Side-chain changes in a minibinder against an LpdD-like protein

The binder covered an exposed strand of the target, the loops at either end of it and parts of two neighbouring helices. This surface belongs to an LpdD-like chaperone-like domain-containing protein from Eubacteriales, and the binder was a 93-residue miniprotein. All structures were modelled, so every effect on binding is a prediction rather than a measurement.

Target sequence: MITLKKVVDQISIQCDVIPMGEDLTVLLYGGDLPHIGSTVLSIPRASLTGDGLSTTSSVLNCLGHKDDVLARLFAEKIAVRSNHTTVCICGIHVDGLSSDGIKAIYDGCLLLLDEVLTVIGNENLLFSSQK

Starting binder: NHHHQKPFQINPYGIDDLEIIFVKAVDKMYKNGGGEEDLREVIEEILDLMGFPATDKQFDILVKASVKDYEDGKTAKKIFEDFLKNMFVHELQ

Each variant was made from, and compared with, the reference: the best design up to that point. All changes were in the binder.

1. F88Q/E91Q altered the fourth helix, where F88 lay against target L70, I102, I105 and Y106, and E91 touched target K66 near the like-charged D68. The predicted effect was neutral. Q88 lost the isoleucine contacts but hydrogen-bonded to the target backbone, while Q91 bonded to D68. Polar gains may have offset the lost hydrophobic contact.

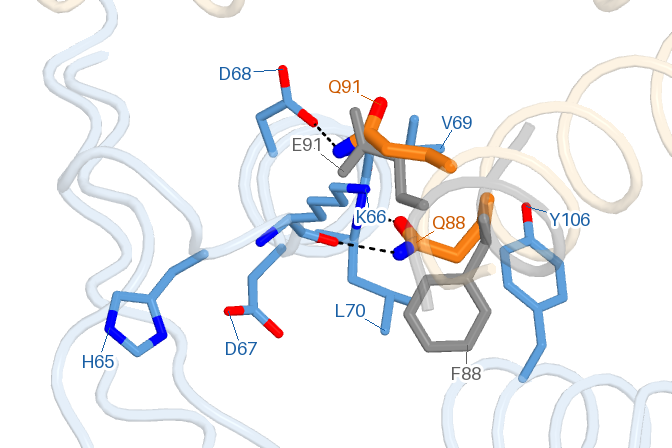
F88Q/E91Q beside target K66, D68, V69, L70 and Y106, with old side chains gray, new ones orange and target residues blue. Only one of the repeated predictions is pictured each time, with dashes for its possible hydrogen bonds; the discussion ignores those that don't recur across predictions.

2. K6E/M50R changed a loop lysine without lasting target contact and a second-helix methionine that grazed target R72. The pair had a negative predicted effect. Backbone hydrogen bonds formed from E6 to target N61 and from R50 to R72, but R50 also brought two positive charges together. Repulsion is a plausible cause, although it was not isolated.

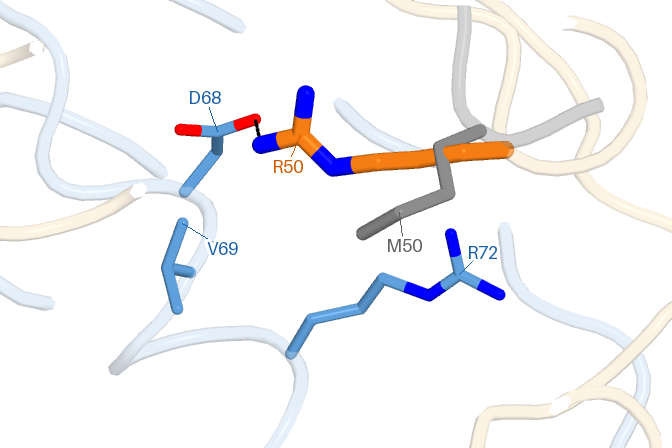
M50R with target D68, V69 and R72.

3. In N11L/L92M, strand residue N11 had shared a backbone hydrogen bond with target S57 and touched R72, while fourth-helix L92 had met target I102. The predicted effect was positive, and this variant became the reference. L11 kept both contacts and added target V59; M92 still met I102. Leucine probably suits the nonpolar surface of V59 and the R72 stem, though methionine may also have contributed.

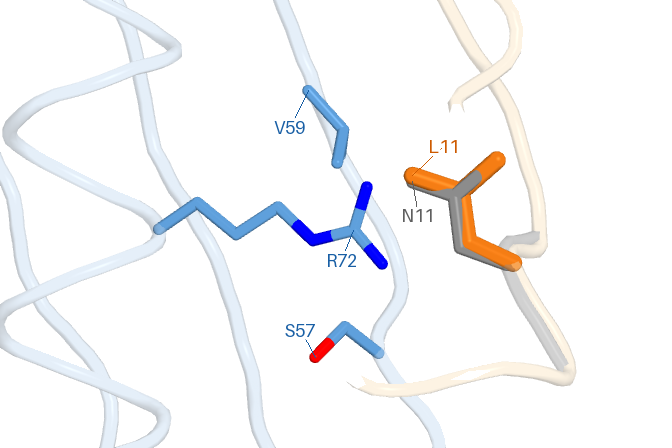
N11L with target S57, V59 and R72.

4. E19N/V89L replaced a first-helix glutamate that brushed target K77 and a fourth-helix valine resting against target S99, I102 and K103. Predicted binding was essentially unchanged. N19 made no lasting contact and L89 kept only S99 and I102, suggesting that the extra bulk offered little.

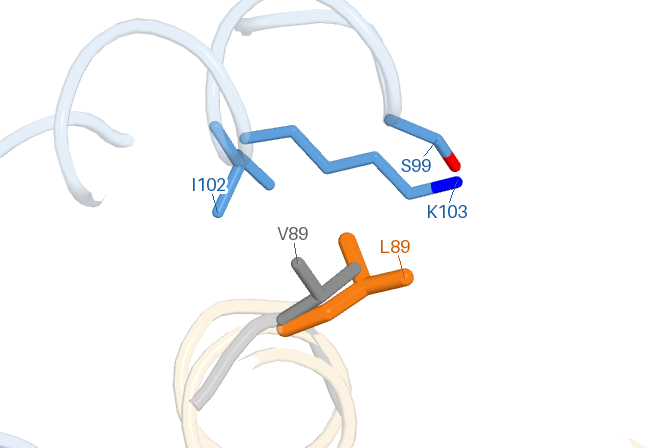
V89L with target S99, I102 and K103.

5. I20N/V42L/S66A changed I20, which lay against target T49 from the first helix, and two helical residues that did not engage the target. The variant was adopted as the reference, its predicted effect being positive. N20 kept the T49 contact and hydrogen-bonded to target S47 and T49. Binder D16 and D17 gained contacts with target S54, while binder M87 lost target V69. An amide plausibly suits this hydroxyl-rich loop, but L42 and A66, still out of contact, may have helped indirectly.

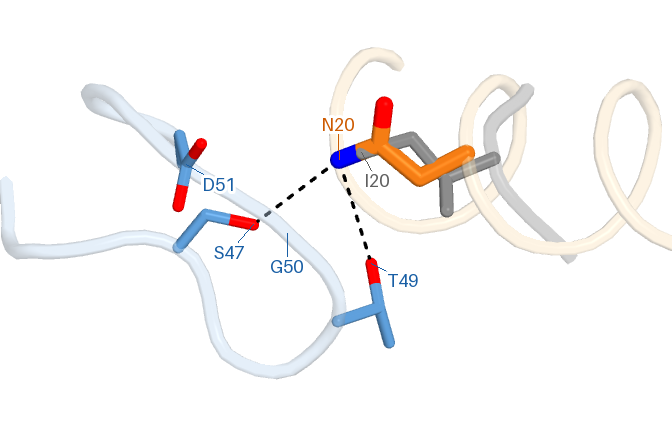
I20N beside target S47, T49, G50 and D51.

6. K57E/D82N altered charges in the third and fourth helices, at positions without persistent target contact. The predicted effect was negligible. Neither replacement engaged the target, which probably explains the indifference.

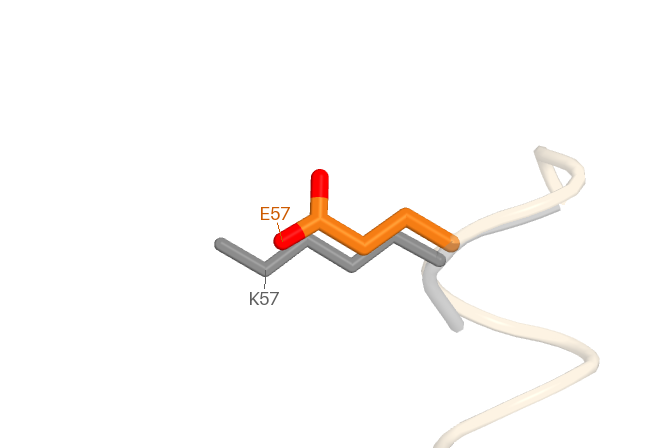
K57E, with no target residue near enough to draw.

7. E45K/K57E reversed two charges in the second and third helices, neither at the interface. No appreciable effect was predicted. Both new residues likewise stayed clear of the target.

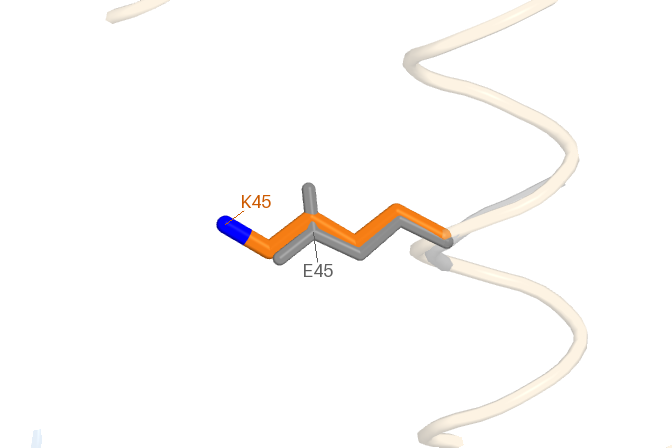
E45K, with no target residue in range.

8. I10N/N20Q/K85Y touched three regions. Strand residue I10 had skimmed target S57 and S58, N20 had bonded to target S47 and T49, and fourth-helix K85 had lain against target K103 and Y106 while forming a salt bridge with D107. Here the predicted effect was negative. N10 remained marginal, Q20 exchanged its S47 bond for one to the target G50 backbone, and Y85 kept the packing without the salt bridge. Other fourth-helix contacts shifted too. Losing the charge pair may have mattered, but the three changes cannot be separated.

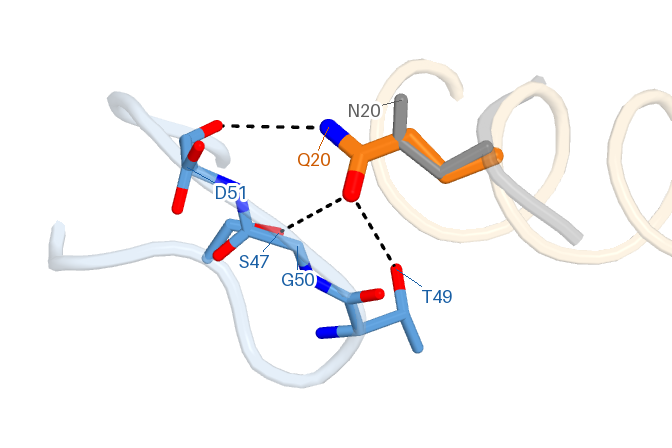
N20Q beside target S47, T49, G50 and D51.

9. P12S/G14D altered the loop after the binder's strand, where the P12 backbone bonded to target R45 and G14 paired with the backbone of target T55. The effect on predicted binding was negative. S12 kept its bond. D14 hydrogen-bonded to target S54 and T55 but sat against the acidic E76, and binder L11 lost target V59 amid other shifts. Repulsion and crowding at the former glycine probably outweighed the new bonds.

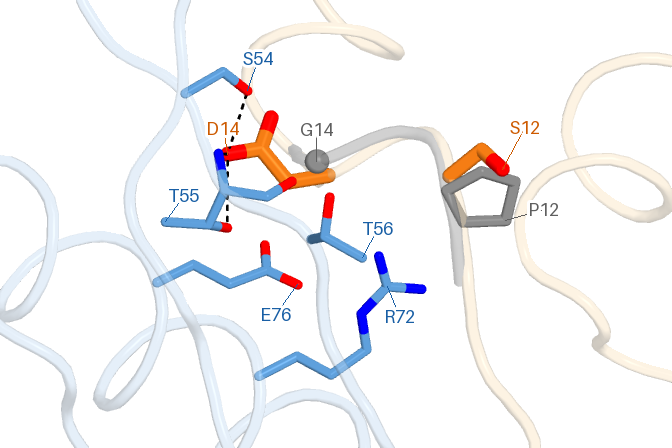
P12S/G14D with target S54, T55, T56, R72 and E76.

10. D27N/E45K/P53G changed two helical residues and a loop proline, none in sustained contact with the target. The prediction hardly moved. The replacements made no contacts either, and binder N20 lost its bond to target S47, suggesting that this bond alone was not decisive.

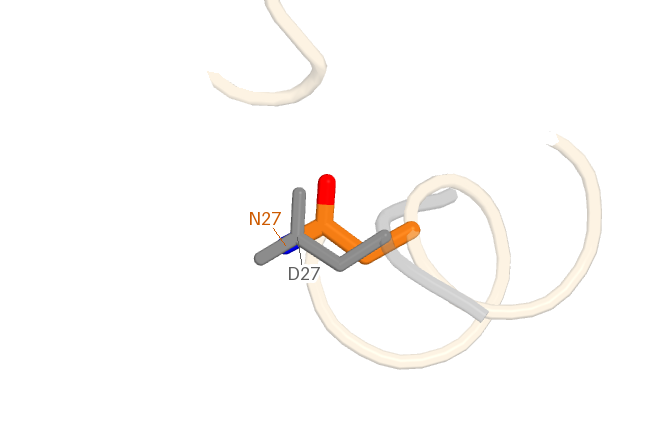
D27N, with no target residue close enough to show.

11. A25V/H90V placed valines in the first and fourth helices, replacing residues that did not engage the target. A positive effect was predicted, making this the reference. Neither valine contacted the target, although binder F88 gained target I105 and binder M92 lost target K66. These contacts do not readily explain the gain; altered packing within the binder is one possibility.

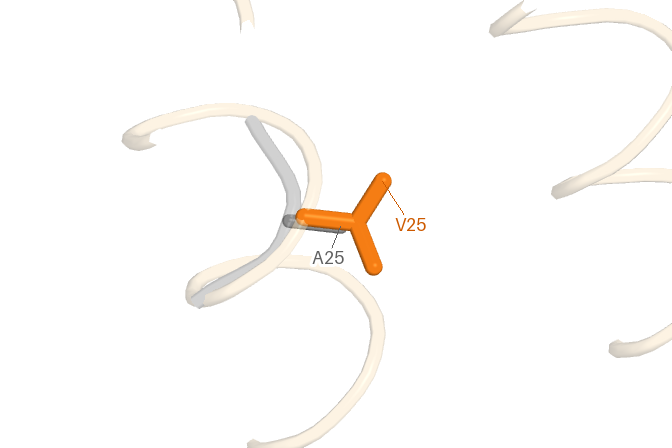
A25V, with no target residue nearby to draw.

12. P12D/F88W replaced the proline whose backbone bonded to target R45 and the ring lying among target V69, L70, I102, I105 and Y106. The predicted effect was neutral. D12 kept the backbone bond and W88 met the same five residues, so the patch apparently accommodated a larger ring without rewarding it.

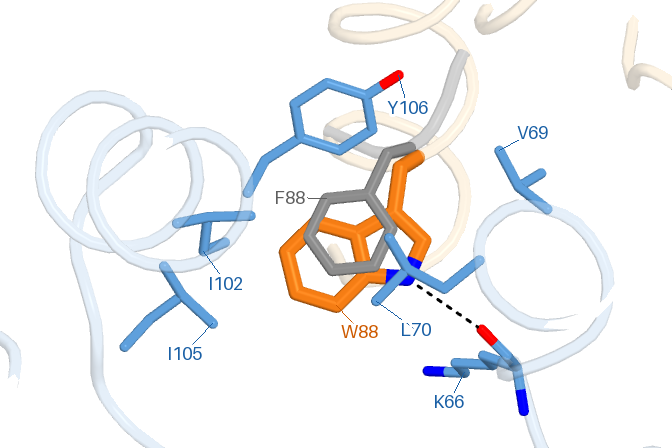
F88W with target K66, V69, L70, I102, I105 and Y106.

13. N32K/K57E changed two residues outside the interface, in the first and third helices. Modelled binding stayed about level. Neither new charge found a partner on the target, consistent with the other variants carrying K57E.

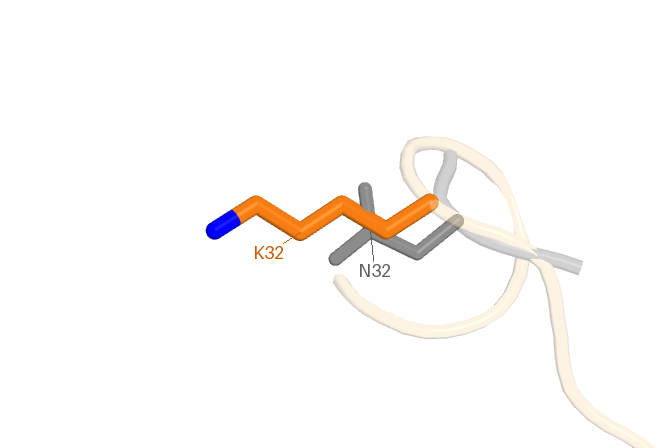
N32K, with no target residue within drawing range.

14. Q5D/I15L changed loop residue Q5, which touched target N61 and L63 and bonded to the G64 and H65 backbone, and first-helix I15, which lay against target R72, L73 and E76. The predicted effect was minimal. L15 preserved the isoleucine's contacts, whereas D5 only grazed L63 and binder K6 lost its bond to target N61. This end of the interface therefore seemed to contribute little.

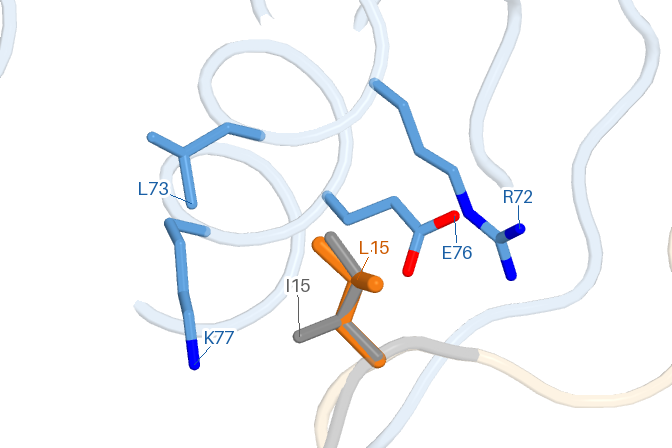
I15L with target R72, L73, E76 and K77.

15. In P12K/N86H, P12 had supplied the backbone bond to target R45, and fourth-helix N86 had brushed target K103. Neither a positive nor a negative effect was predicted. K12 kept the bond and reached target L48, H86 made no lasting contact, and binder M92 regained target K66. Every residue tried at position 12 retained the R45 bond, as expected of a main-chain interaction.

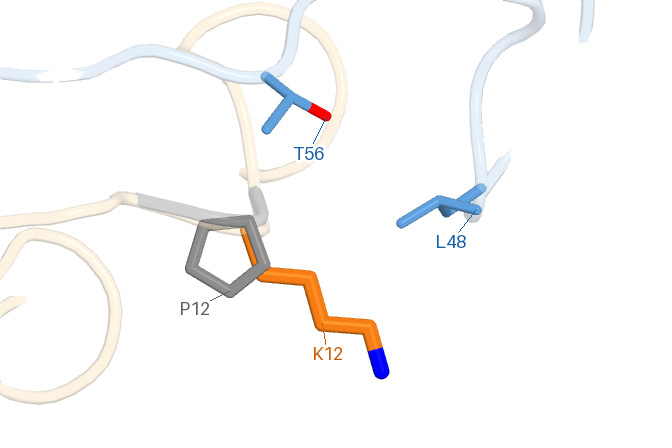
P12K with target L48 and T56.

16. F88Y/E91R changed the ring in the target's hydrophobic patch and the glutamate beside target K66 and D68. The net predicted effect was neutral. R91 formed a salt bridge with D68, but Y88 lost target I105 and binder Q93 lost its bond to target S99. Gains and losses may have cancelled, or each may have been small.

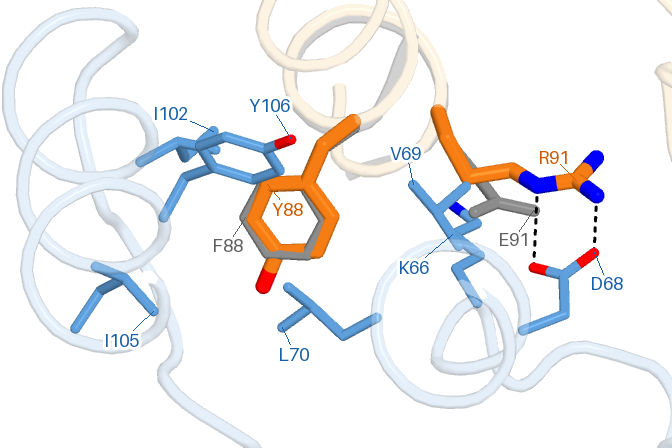
F88Y/E91R with target K66, D68, V69, L70, I102, I105 and Y106.

The best design overall was variant 11, which combined N11L/L92M, I20N/V42L/S66A and A25V/H90V. Its predicted binding was far better than that of the starting binder, and its interface was modelled with confidence.

Final binder: NHHHQKPFQILPYGIDDLENIFVKVVDKMYKNGGGEEDLRELIEEILDLMGFPATDKQFDILVKAAVKDYEDGKTAKKIFEDFLKNMFVVEMQ

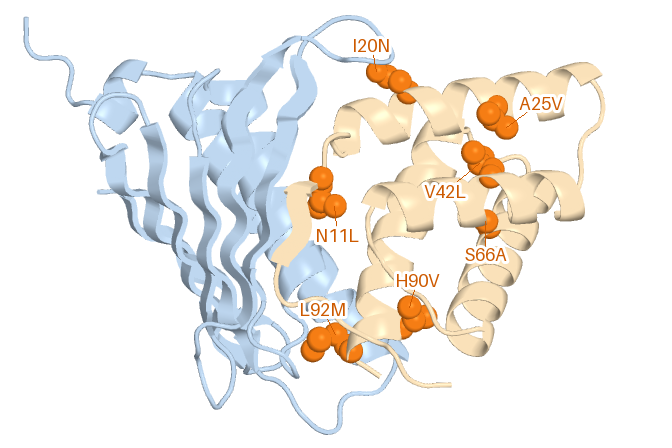
The final complex, with the target pale blue, the binder pale orange and side chains differing from the start as orange spheres.

The predictions favor a binder whose backbone pairs with target T55, S57, V59 and N61, with leucine at binder position 11 covering V59 and glycine at 14. On the first helix, they favor a branched hydrophobic residue at 15 against target R72 and L73, and asparagine at 20 beside target T49. Binder D16 and D17 formed salt bridges with target K77 and R45, though neither was varied. On the fourth helix, the favored arrangement has an aromatic ring at 88 in the target's L70, I102 and Y106 patch, although glutamine was tolerated alongside E91Q. It also has nonpolar residues at 89 and 92 against target I102, and lysine at 85 opposite target D107.

Binder positions 5, 12 and 91 appeared permissive. The features to avoid, each inferred from combined changes, are an acid at 14 beside target E76, a positive charge at 50 beside target R72, and loss of the salt bridge to target D107.